# Reading an antibody interface on a DUF600 family protein

The target, a DUF600 family protein from Saccharopolyspora: MTAPLQLSPEQQNELLSDLTLRLVEALPEQGWTKLVLEYRHVGKHIQTSVGLITENNEIQHWDPPAYIWRYFQTLRHGMYTEGQGTWFSIQFTVDQPDTYRVQYNYEVEPKWGTPSAEEFQVDLERYPRTDEHMPAWFREKIS

The starting binder, an antibody Fv: VH: EVQLVESGGGLVKPGGSLKLSCAASGFTFSAYTMSWVRQSPEKRLEWVATIHPLFGDTYYPDSVKGRFTISRDNAKNTLYLQMSSLRSDDTAIYYCTRRQGGLYALAYWGQGTILTVSS VL: DIVVTQSPKFMSTSAGDRVSITCKARQDRPAYYNWYQQKPGQSPKLLIYRTSNRHTGVPDRFTGSGSGTDFTLTISSVQSEDVADYFCQQLSADSMTFGAGTKLELK

Here is the predicted structure of the unmutated complex.
Amino acid sequence: MTAPLQLSPEQQNELLSDLTLRLVEALPEQGWTKLVLEYRHVGKHIQTSVGLITENNEIQHWDPPAYIWRYFQTLRHGMYTEGQGTWFSIQFTVDQPDTYRVQYNYEVEPKWGTPSAEEFQVDLERYPRTDEHMPAWFREKIS
Amino acid sequence: EVQLVESGGGLVKPGGSLKLSCAASGFTFSAYTMSWVRQSPEKRLEWVATIHPLFGDTYYPDSVKGRFTISRDNAKNTLYLQMSSLRSDDTAIYYCTRRQGGLYALAYWGQGTILTVSS
Amino acid sequence: DIVVTQSPKFMSTSAGDRVSITCKARQDRPAYYNWYQQKPGQSPKLLIYRTSNRHTGVPDRFTGSGSGTDFTLTISSVQSEDVADYFCQQLSADSMTFGAGTKLELK
């Protein structure tokens, strides 16, 4: 079995900085205050959402370039820790002009259309978890 | 400490080829976007190639596209620039540079290596 | 084909003077603007990043400003060690362009 690629903290930071640069380049120069990306992943199930908050505090629909979602896929894979799995969702926020923040969710069930039990089993096979690192909600999905 | 050391410059006839190297140390080489920037005898700075660490994407200006190839060997901490179909206006000092995330700028520069293209 | 125009090309000034160097982008596109200093016989070094932020070790007399297509490097009180070439840079994810440079000399 090939071990998952492990990203160092330095690699993670540079990846997120590059993502920020590419997002800012695709965004309008003005008229927004915050971009919120959410990426939810288990097994082969991926669900994304995007919120662009305007200067008028309205939420505007905006589609990032499709290639940016690979950044989160790569990050999720590279953040696997043996016996602890990896995160289930990430919230990535860019505040105008270019400050980013990230929140990883390792513990709470993401708000998604419930993936099949197979998706959770596939994820567990790829990213094994010991009992102490298996959330109760996750265990319910595979039983 | 971050160090970038270029080598491989020299005298080449028009139409010739040359490969530059940049030995990197003092940082996790595989994490960073790297670029080559050249400086003409008139002191003009011109970007010539970038390689991003994610997915291996490479970028070039039209002036060198199709003639220059940037590459990296993460196992050897070495950046390369393969140049072909060289012209007299490729004569320059070639600098190896590292982009710093968060700064979005070239925070580190090597000492440069000199390429002279002359008949 | 993006052009960045830097002026002046040459500046002769006295120690203690306030000087300004301008950088104008032809097109208003999202990009970062940086300034580099190159002293005689040396490689360029980063001076100002993201328009107005001083890099580590850069004296307070250097300030960057600007927005849109117009950017300025100001030296509030020129010192003898500031004799150098100065370059602005437009940087994007996939490319970068440098200004033609400004040579600063003391009288």

The site centres on a helical stretch of the target from Glu10 to Glu25, where acidic residues mingle with Leu15, Leu21 and Arg22. Beside it lie a helix bearing Arg70, Tyr71 and Thr74, and loops bearing Glu29 and Asp98. The binder's heavy chain (HC) mainly covers the Glu10 end and the neighbouring helix, while its light chain (LC) covers the Glu25 end and the loops.

All structures and outcomes here are computed predictions, and none has been confirmed by experiment. Binder residues always carry HC or LC, and numbered residues without either belong to the target. Numbering runs sequentially along each chain, with no antibody scheme applied. Each trial starts from the current lead, which at first is the starting binder.

## Heavy-chain tyrosines along the main helix

Is the combination of HC Y32R, HC Y104W and LC D94F neutral as far as predicted binding goes? No, it is highly detrimental. In the current lead, HC Tyr32 hydrogen bonds to Glu10 and rests against Glu10 and Glu14. HC Tyr104 lies on Ser17 and Leu21 and bonds to the Ser17 backbone, while LC Asp94 forms a salt bridge with Arg22. The variant cannot be placed reliably on the target, so its contacts are unknown and no single change can take the blame.

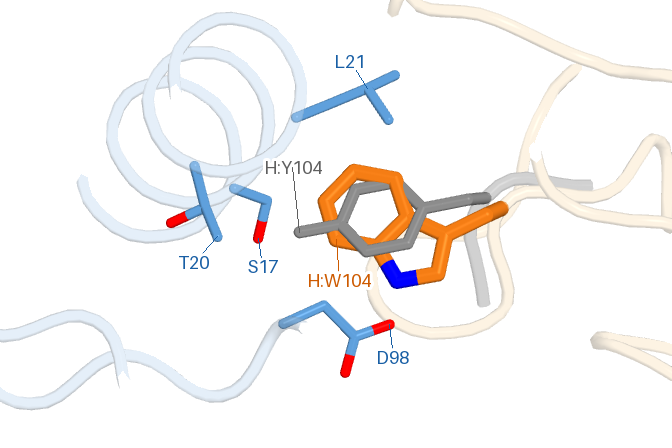
HC Y104W, with the old side chain in gray, the new one in orange, and target Ser17, Thr20, Leu21 and Asp98 in blue. Dashes in these pictures mark polar contacts in a single prediction; the text follows the consensus of the predictions, so the two can differ.

Would you expect HC Q100R, HC Y104H and LC S92Y to help this binder engage the target? No, they should greatly hinder engagement. HC Gln100 only grazes Glu14, and LC Ser92 only grazes Leu21 and Glu25. The well-seated HC Tyr104 is therefore the natural suspect, since histidine is smaller and more polar. However, the variant has no dependable modelled position, and the other two changes add bulk that could also matter.

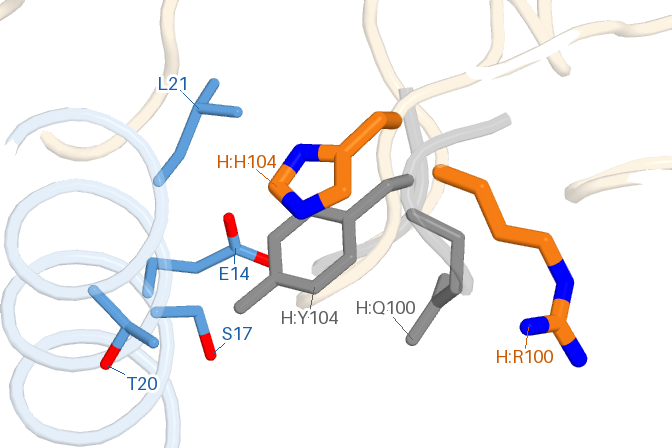
HC Y104H and HC Q100R beside target Glu14, Ser17, Thr20 and Leu21.

Compared with the current lead, does the version with HC Y32N, HC H52Y and HC Y104F have improved predicted binding? No, it declines sharply, and no trustworthy complex emerges. Phenylalanine keeps the ring of HC Tyr104 but lacks a hydroxyl to offer the Ser17 backbone. The trial also replaces the ring of HC Tyr32, along with HC His52, which hydrogen bonds to Arg22, so the hydroxyl's own worth stays unresolved.

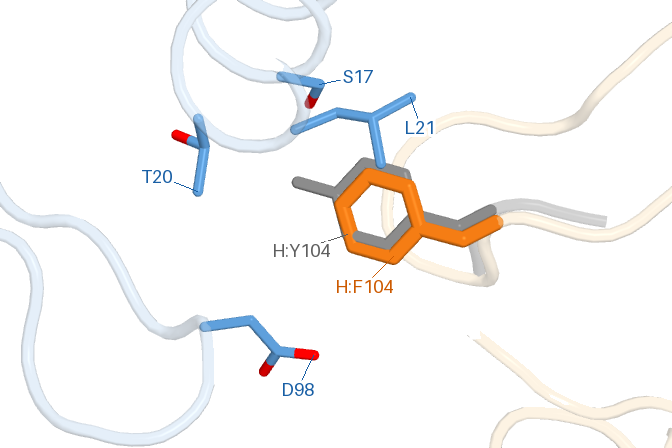
HC Y104F among target Ser17, Thr20, Leu21 and Asp98.

## The target's acidic side chains

Is the LC R50S variant predicted to bind less well than the current lead? Yes, less well. LC Arg50, in CDR-L2, forms a salt bridge with Asp98, whereas the short, uncharged serine makes no lasting contact. The bridge between LC Asp94 and Arg22 also disappears, which suggests that the arginine helps hold the light chain in position.

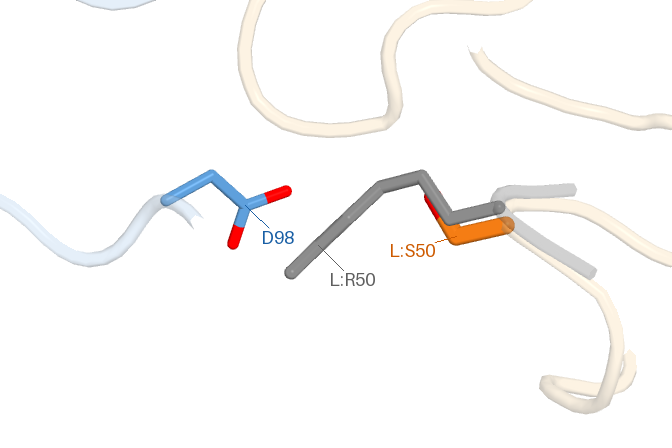
LC R50S opposite target Asp98.

Is HC Y32K a neutral change for predicted binding? No, it is severely detrimental, leaving the binder without a reliable placement. A lysine near Glu10 and Glu14 looks attractive on charge alone. Yet this CDR-H1 tyrosine supplies a flat surface against both glutamates and a hydrogen bond to Glu10, and a flexible cation apparently cannot replace them. Because the change comes alone, it shows that HC Tyr32 matters in itself.

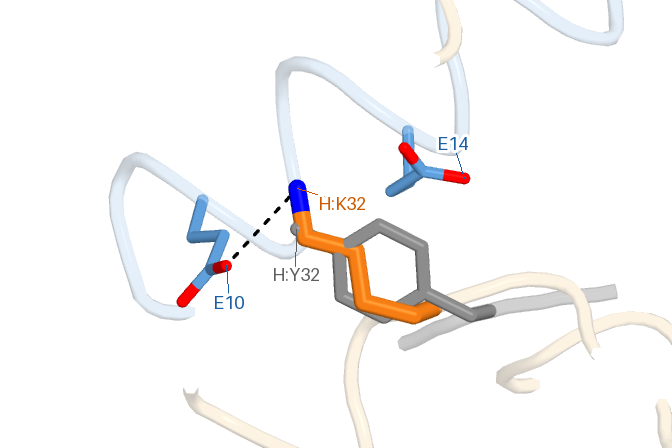
HC Y32K next to target Glu10 and Glu14.

Would you expect HC G101R, HC Y104H and LC A93R to aid engagement? No, they should hinder it badly. HC Gly101 bonds to Glu14 through its backbone, and LC Ala93 does the same to Glu25 while nestling against Leu21 and Arg22. Such close approaches may leave little room for arginine. That remains an inference, since HC Tyr104 changes too and the variant's placement is uncertain.

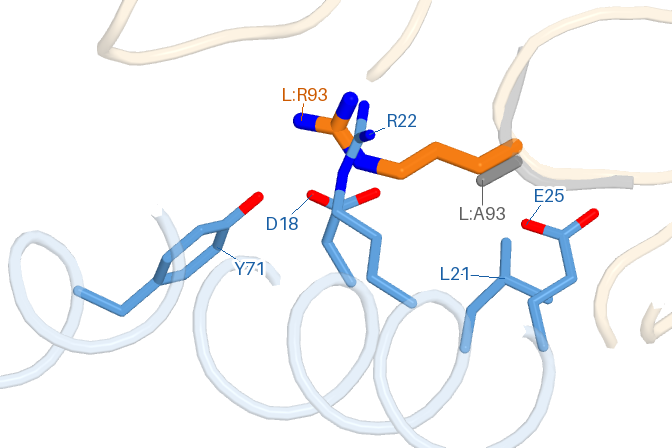
LC A93R, with the variant laid onto the earlier design's pose, near target Asp18, Leu21, Arg22, Glu25 and Tyr71.

## Around Glu25 and back along the helix

Set against the current lead, does the LC P30R version show improved predicted binding? Yes, it improves, and this variant becomes the current lead. The CDR-L1 proline rests only on Glu25. Arginine stretches across Val24, Glu25 and Glu29 and hydrogen bonds to the Pro97 backbone. Its reach and positive charge probably both suit this acidic edge of the site.

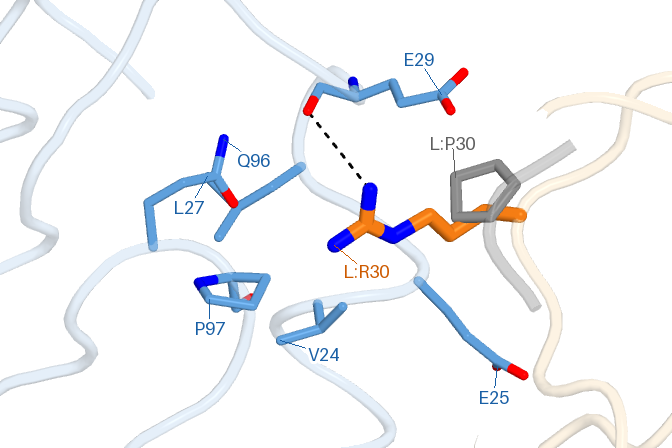
LC P30R with target Val24, Glu25, Leu27, Glu29, Gln96 and Pro97.

Is the variant with HC G101K, HC Y104L and LC S92K expected to bind less well than the current lead? Yes, far less well, and it finds no convincing position on the target. Leucine is hydrophobic but cannot reproduce the side-chain hydrogen bonding of HC Tyr104. The lysines replace small residues beside Glu14 and Glu25. Whichever change is responsible, adding opposite charge near those glutamates does not compensate.

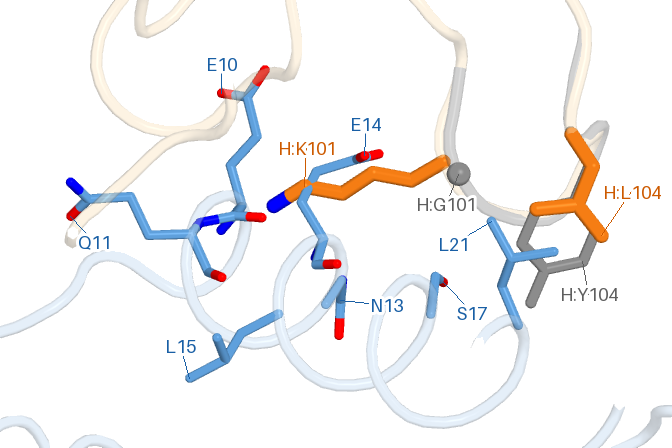
HC Y104L and HC G101K, with the variant laid onto the earlier design's pose, near target Glu10, Glu14, Ser17 and Leu21.

## The Leu15 patch and CDR-L3

Taken together, are HC L54I, HC G102S and LC R29K neutral for predicted binding? No, they are beneficial, and all three join LC P30R in the current lead. HC Ile54 sits against Leu15 as the leucine does. HC Ser102 brushes Glu14 as well as Ser17, and LC position 29 holds no steady contact with either side chain. HC Tyr104 even loses its packing against Ser17, so the contacts do not explain the gain.

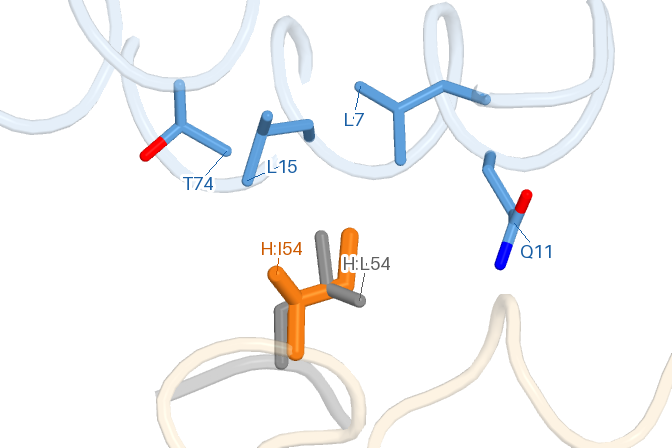
HC L54I near target Leu7, Gln11, Leu15 and Thr74.

Would you expect LC S92Y to help the binder engage? No, it should hinder engagement. The tyrosine does settle against Glu25, which the serine scarcely reaches, but the salt bridge from LC Asp94 to Arg22 is lost. The larger ring may shift CDR-L3, buying some packing at the cost of a more valuable charge pair.

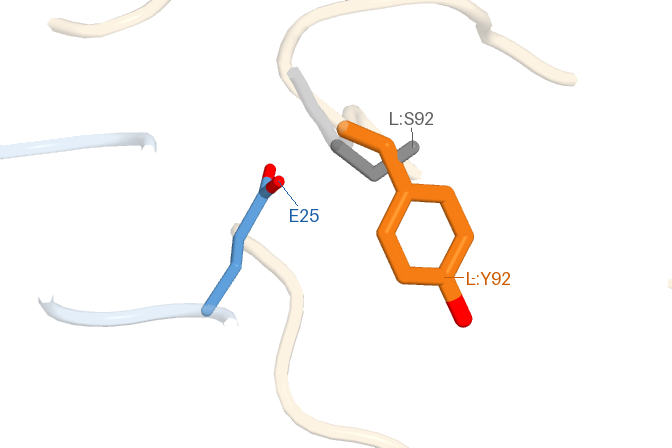
LC S92Y beside target Glu25.

Relative to the current lead, is predicted binding improved by HC F55I with LC L91I? No, it falls steeply. HC Phe55 covers Leu15, Arg70, Tyr71 and Thr74, and isoleucine touches the same residues. However, neighbouring HC Ile54 moves off Leu15 and onto Leu7 and Gln11, and LC position 91 gives up its faint contact with Leu21. A branched side chain may fill this patch less well than a flat ring, though the two changes are not separated.

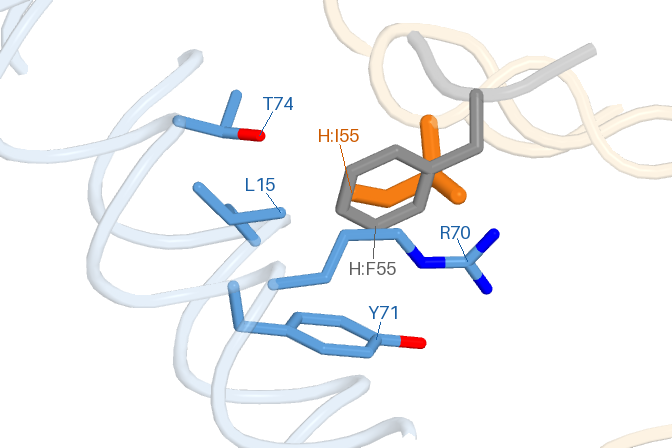
HC F55I against target Leu15, Arg70, Tyr71 and Thr74.

## Asp18 and its surroundings

Does the HC R99H variant bind less well than the current lead in the prediction? Yes, far less well. HC Arg99 forms a salt bridge with Asp18, while the shorter, mostly uncharged histidine keeps no stable contact. The hydrogen bonds from HC Gly101 to Glu14 and from HC Tyr104 to Ser17 also vanish, as does the packing of HC Tyr32 on Glu14. New contacts, including a bond from HC Thr33 to Glu14, do not make up for this. The arginine seems to anchor CDR-H3 on the helix.

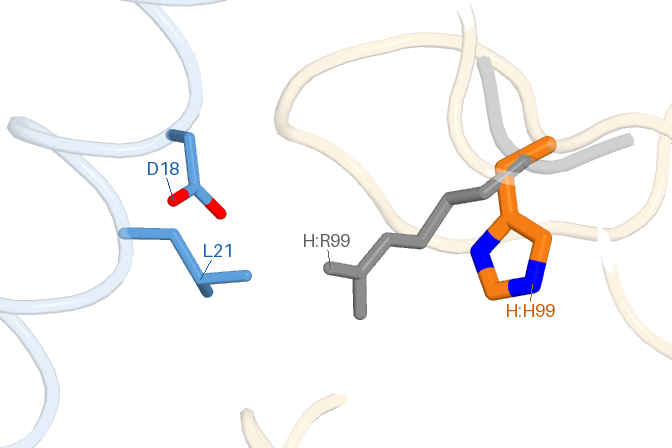
HC R99H facing target Asp18 and Leu21.

Is the pairing of HC T33L and LC L91F neutral as far as modelled binding goes? No, it is beneficial, and both changes enter the current lead. HC Thr33 has no persistent contact, but leucine reaches Asp18 and lies against it, a reminder that charged residues also offer packing surface. HC Tyr104 regains its packing on Ser17. LC Phe91, like the leucine before it, only skims Leu21. The contacts point toward HC Leu33, but neither change is tested alone.

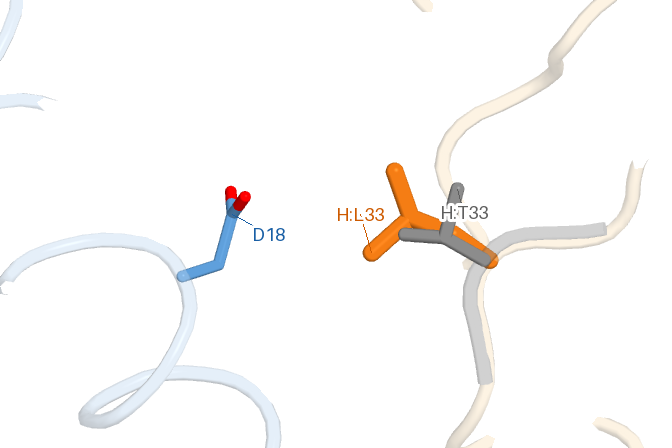
HC T33L next to target Asp18.

Would you expect HC L33E, HC F55K and HC Y104H to help engagement? No, they should impair it heavily, and the complex cannot be modelled with confidence. Glutamate would put negative charge beside Asp18, lysine would replace the ring covering Leu15 with a cation near Arg70, and histidine would shorten the side chain lying on Ser17 and Leu21. Any of these could contribute.

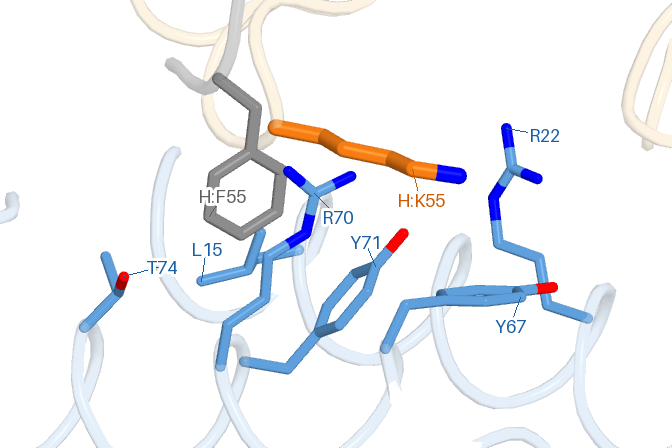
HC F55K, with the variant laid onto the earlier design's pose, near target Leu15, Arg22, Arg70, Tyr71 and Thr74.

## Either side of Arg22

Compared with the current lead, does the version with LC K29R, LC R30K and LC D94E have improved predicted binding? No, it is on a par, and the changes are not kept. LC Arg30 by now rests on Val24 and Glu29. Lysine instead lies along Glu25 and Glu29 and bonds to the backbones of Val24, Leu27 and Pro28. LC Glu94 preserves the bridge to Arg22, and LC position 29 still has no lasting contact. These positions appear tolerant when charge is conserved.

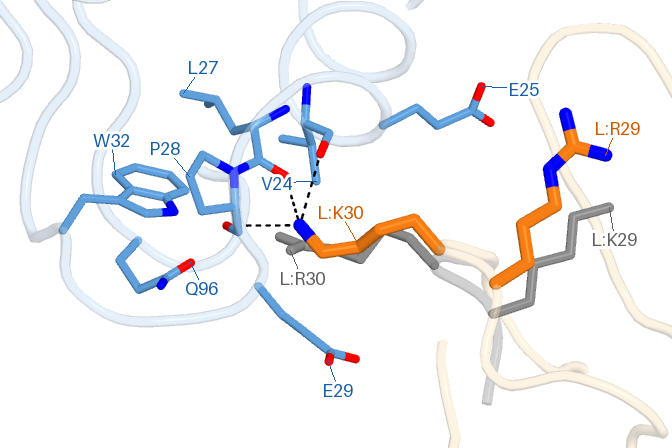
LC R30K and LC K29R with target Val24, Glu25, Leu27, Pro28 and Glu29.

Is the variant with HC H52K and HC F55D predicted to bind less well than the current lead? Yes, less well. HC His52 now hydrogen bonds to Asp18. Lysine makes that a salt bridge and adds a bond to Tyr71, but it also approaches the like-charged Arg22. Meanwhile, aspartate abandons the patch that HC Phe55 covers. Lost packing and repulsion plausibly outweigh the new polar contacts.

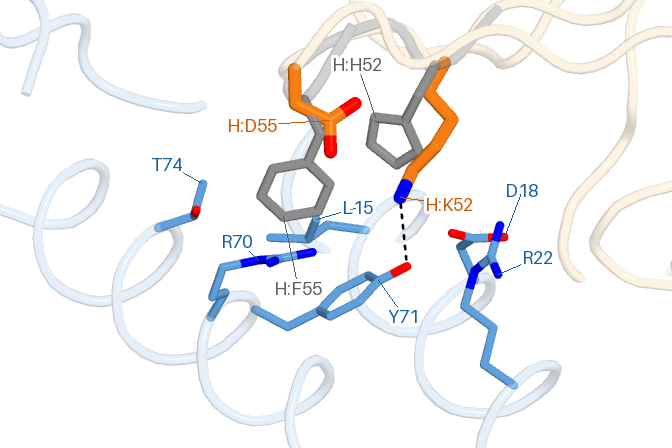
HC H52K and HC F55D among target Leu15, Asp18, Arg22, Arg70, Tyr71 and Thr74.

Are HC F55L and HC Y104H together neutral for predicted binding? No, they are detrimental. Leucine keeps Leu15, Tyr71 and Thr74 but misses Arg70, and histidine keeps Leu21 but loses both its packing and its bond at Ser17. HC Ile54 again slides from Leu15 toward Leu7 and Gln11, and HC His52 releases Asp18. The same slide accompanies HC F55I, hinting that the phenyl ring keeps CDR-H2 seated.

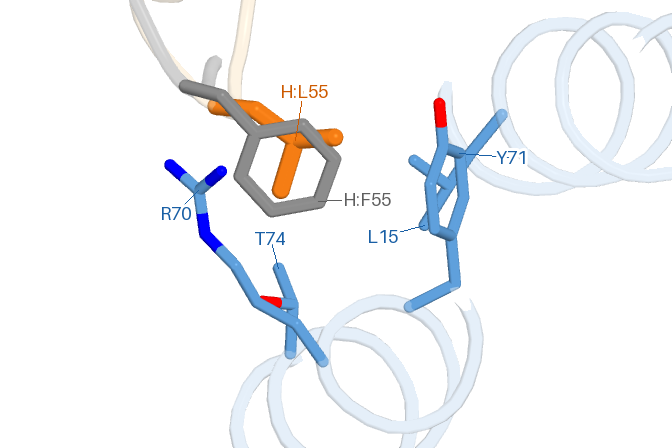
HC F55L against target Leu15, Arg70, Tyr71 and Thr74.

## The whole interface

The best design carries HC T33L, HC L54I, HC G102S, LC R29K, LC P30R and LC L91F. It is predicted to bind far better than the starting binder, and its interface is modelled with confidence.

Its sequence: VH: EVQLVESGGGLVKPGGSLKLSCAASGFTFSAYLMSWVRQSPEKRLEWVATIHPIFGDTYYPDSVKGRFTISRDNAKNTLYLQMSSLRSDDTAIYYCTRRQGSLYALAYWGQGTILTVSS VL: DIVVTQSPKFMSTSAGDRVSITCKARQDKRAYYNWYQQKPGQSPKLLIYRTSNRHTGVPDRFTGSGSGTDFTLTISSVQSEDVADYFCQQFSADSMTFGAGTKLELK

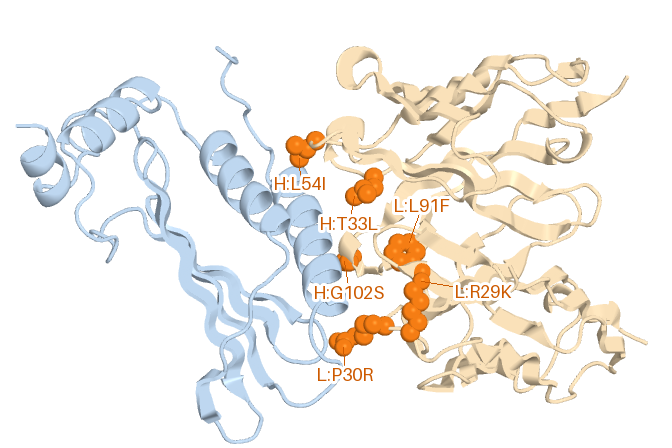
The whole final complex, with the target in pale blue, the binder in pale orange, and side chains that differ from the start as orange spheres.

Along the main helix, the predictions favor a tyrosine at HC 32 against Glu10 and Glu14, and an arginine at HC 99 paired with Asp18. On the light chain, they favor LC Arg50 paired with Asp98 and a long, positive side chain at LC 30 near Val24 and Glu29. Single changes support each of these positions.

With less direct evidence, they favor HC Phe55 over the Leu15 patch, HC Tyr104 on Ser17 and Leu21, HC Leu33 against Asp18, and an acidic residue at LC 94 facing Arg22. Small residues appear preferable at HC 101, LC 92 and LC 93.

The predictions disfavor trading a seated aromatic ring for a charge, shortening the salt-bridging arginines, and adding bulk where the binder already runs close to the helix. Acidic as this site is, added positive charge is clearly favored only at its edge, where LC Arg30 seems to have room to reach.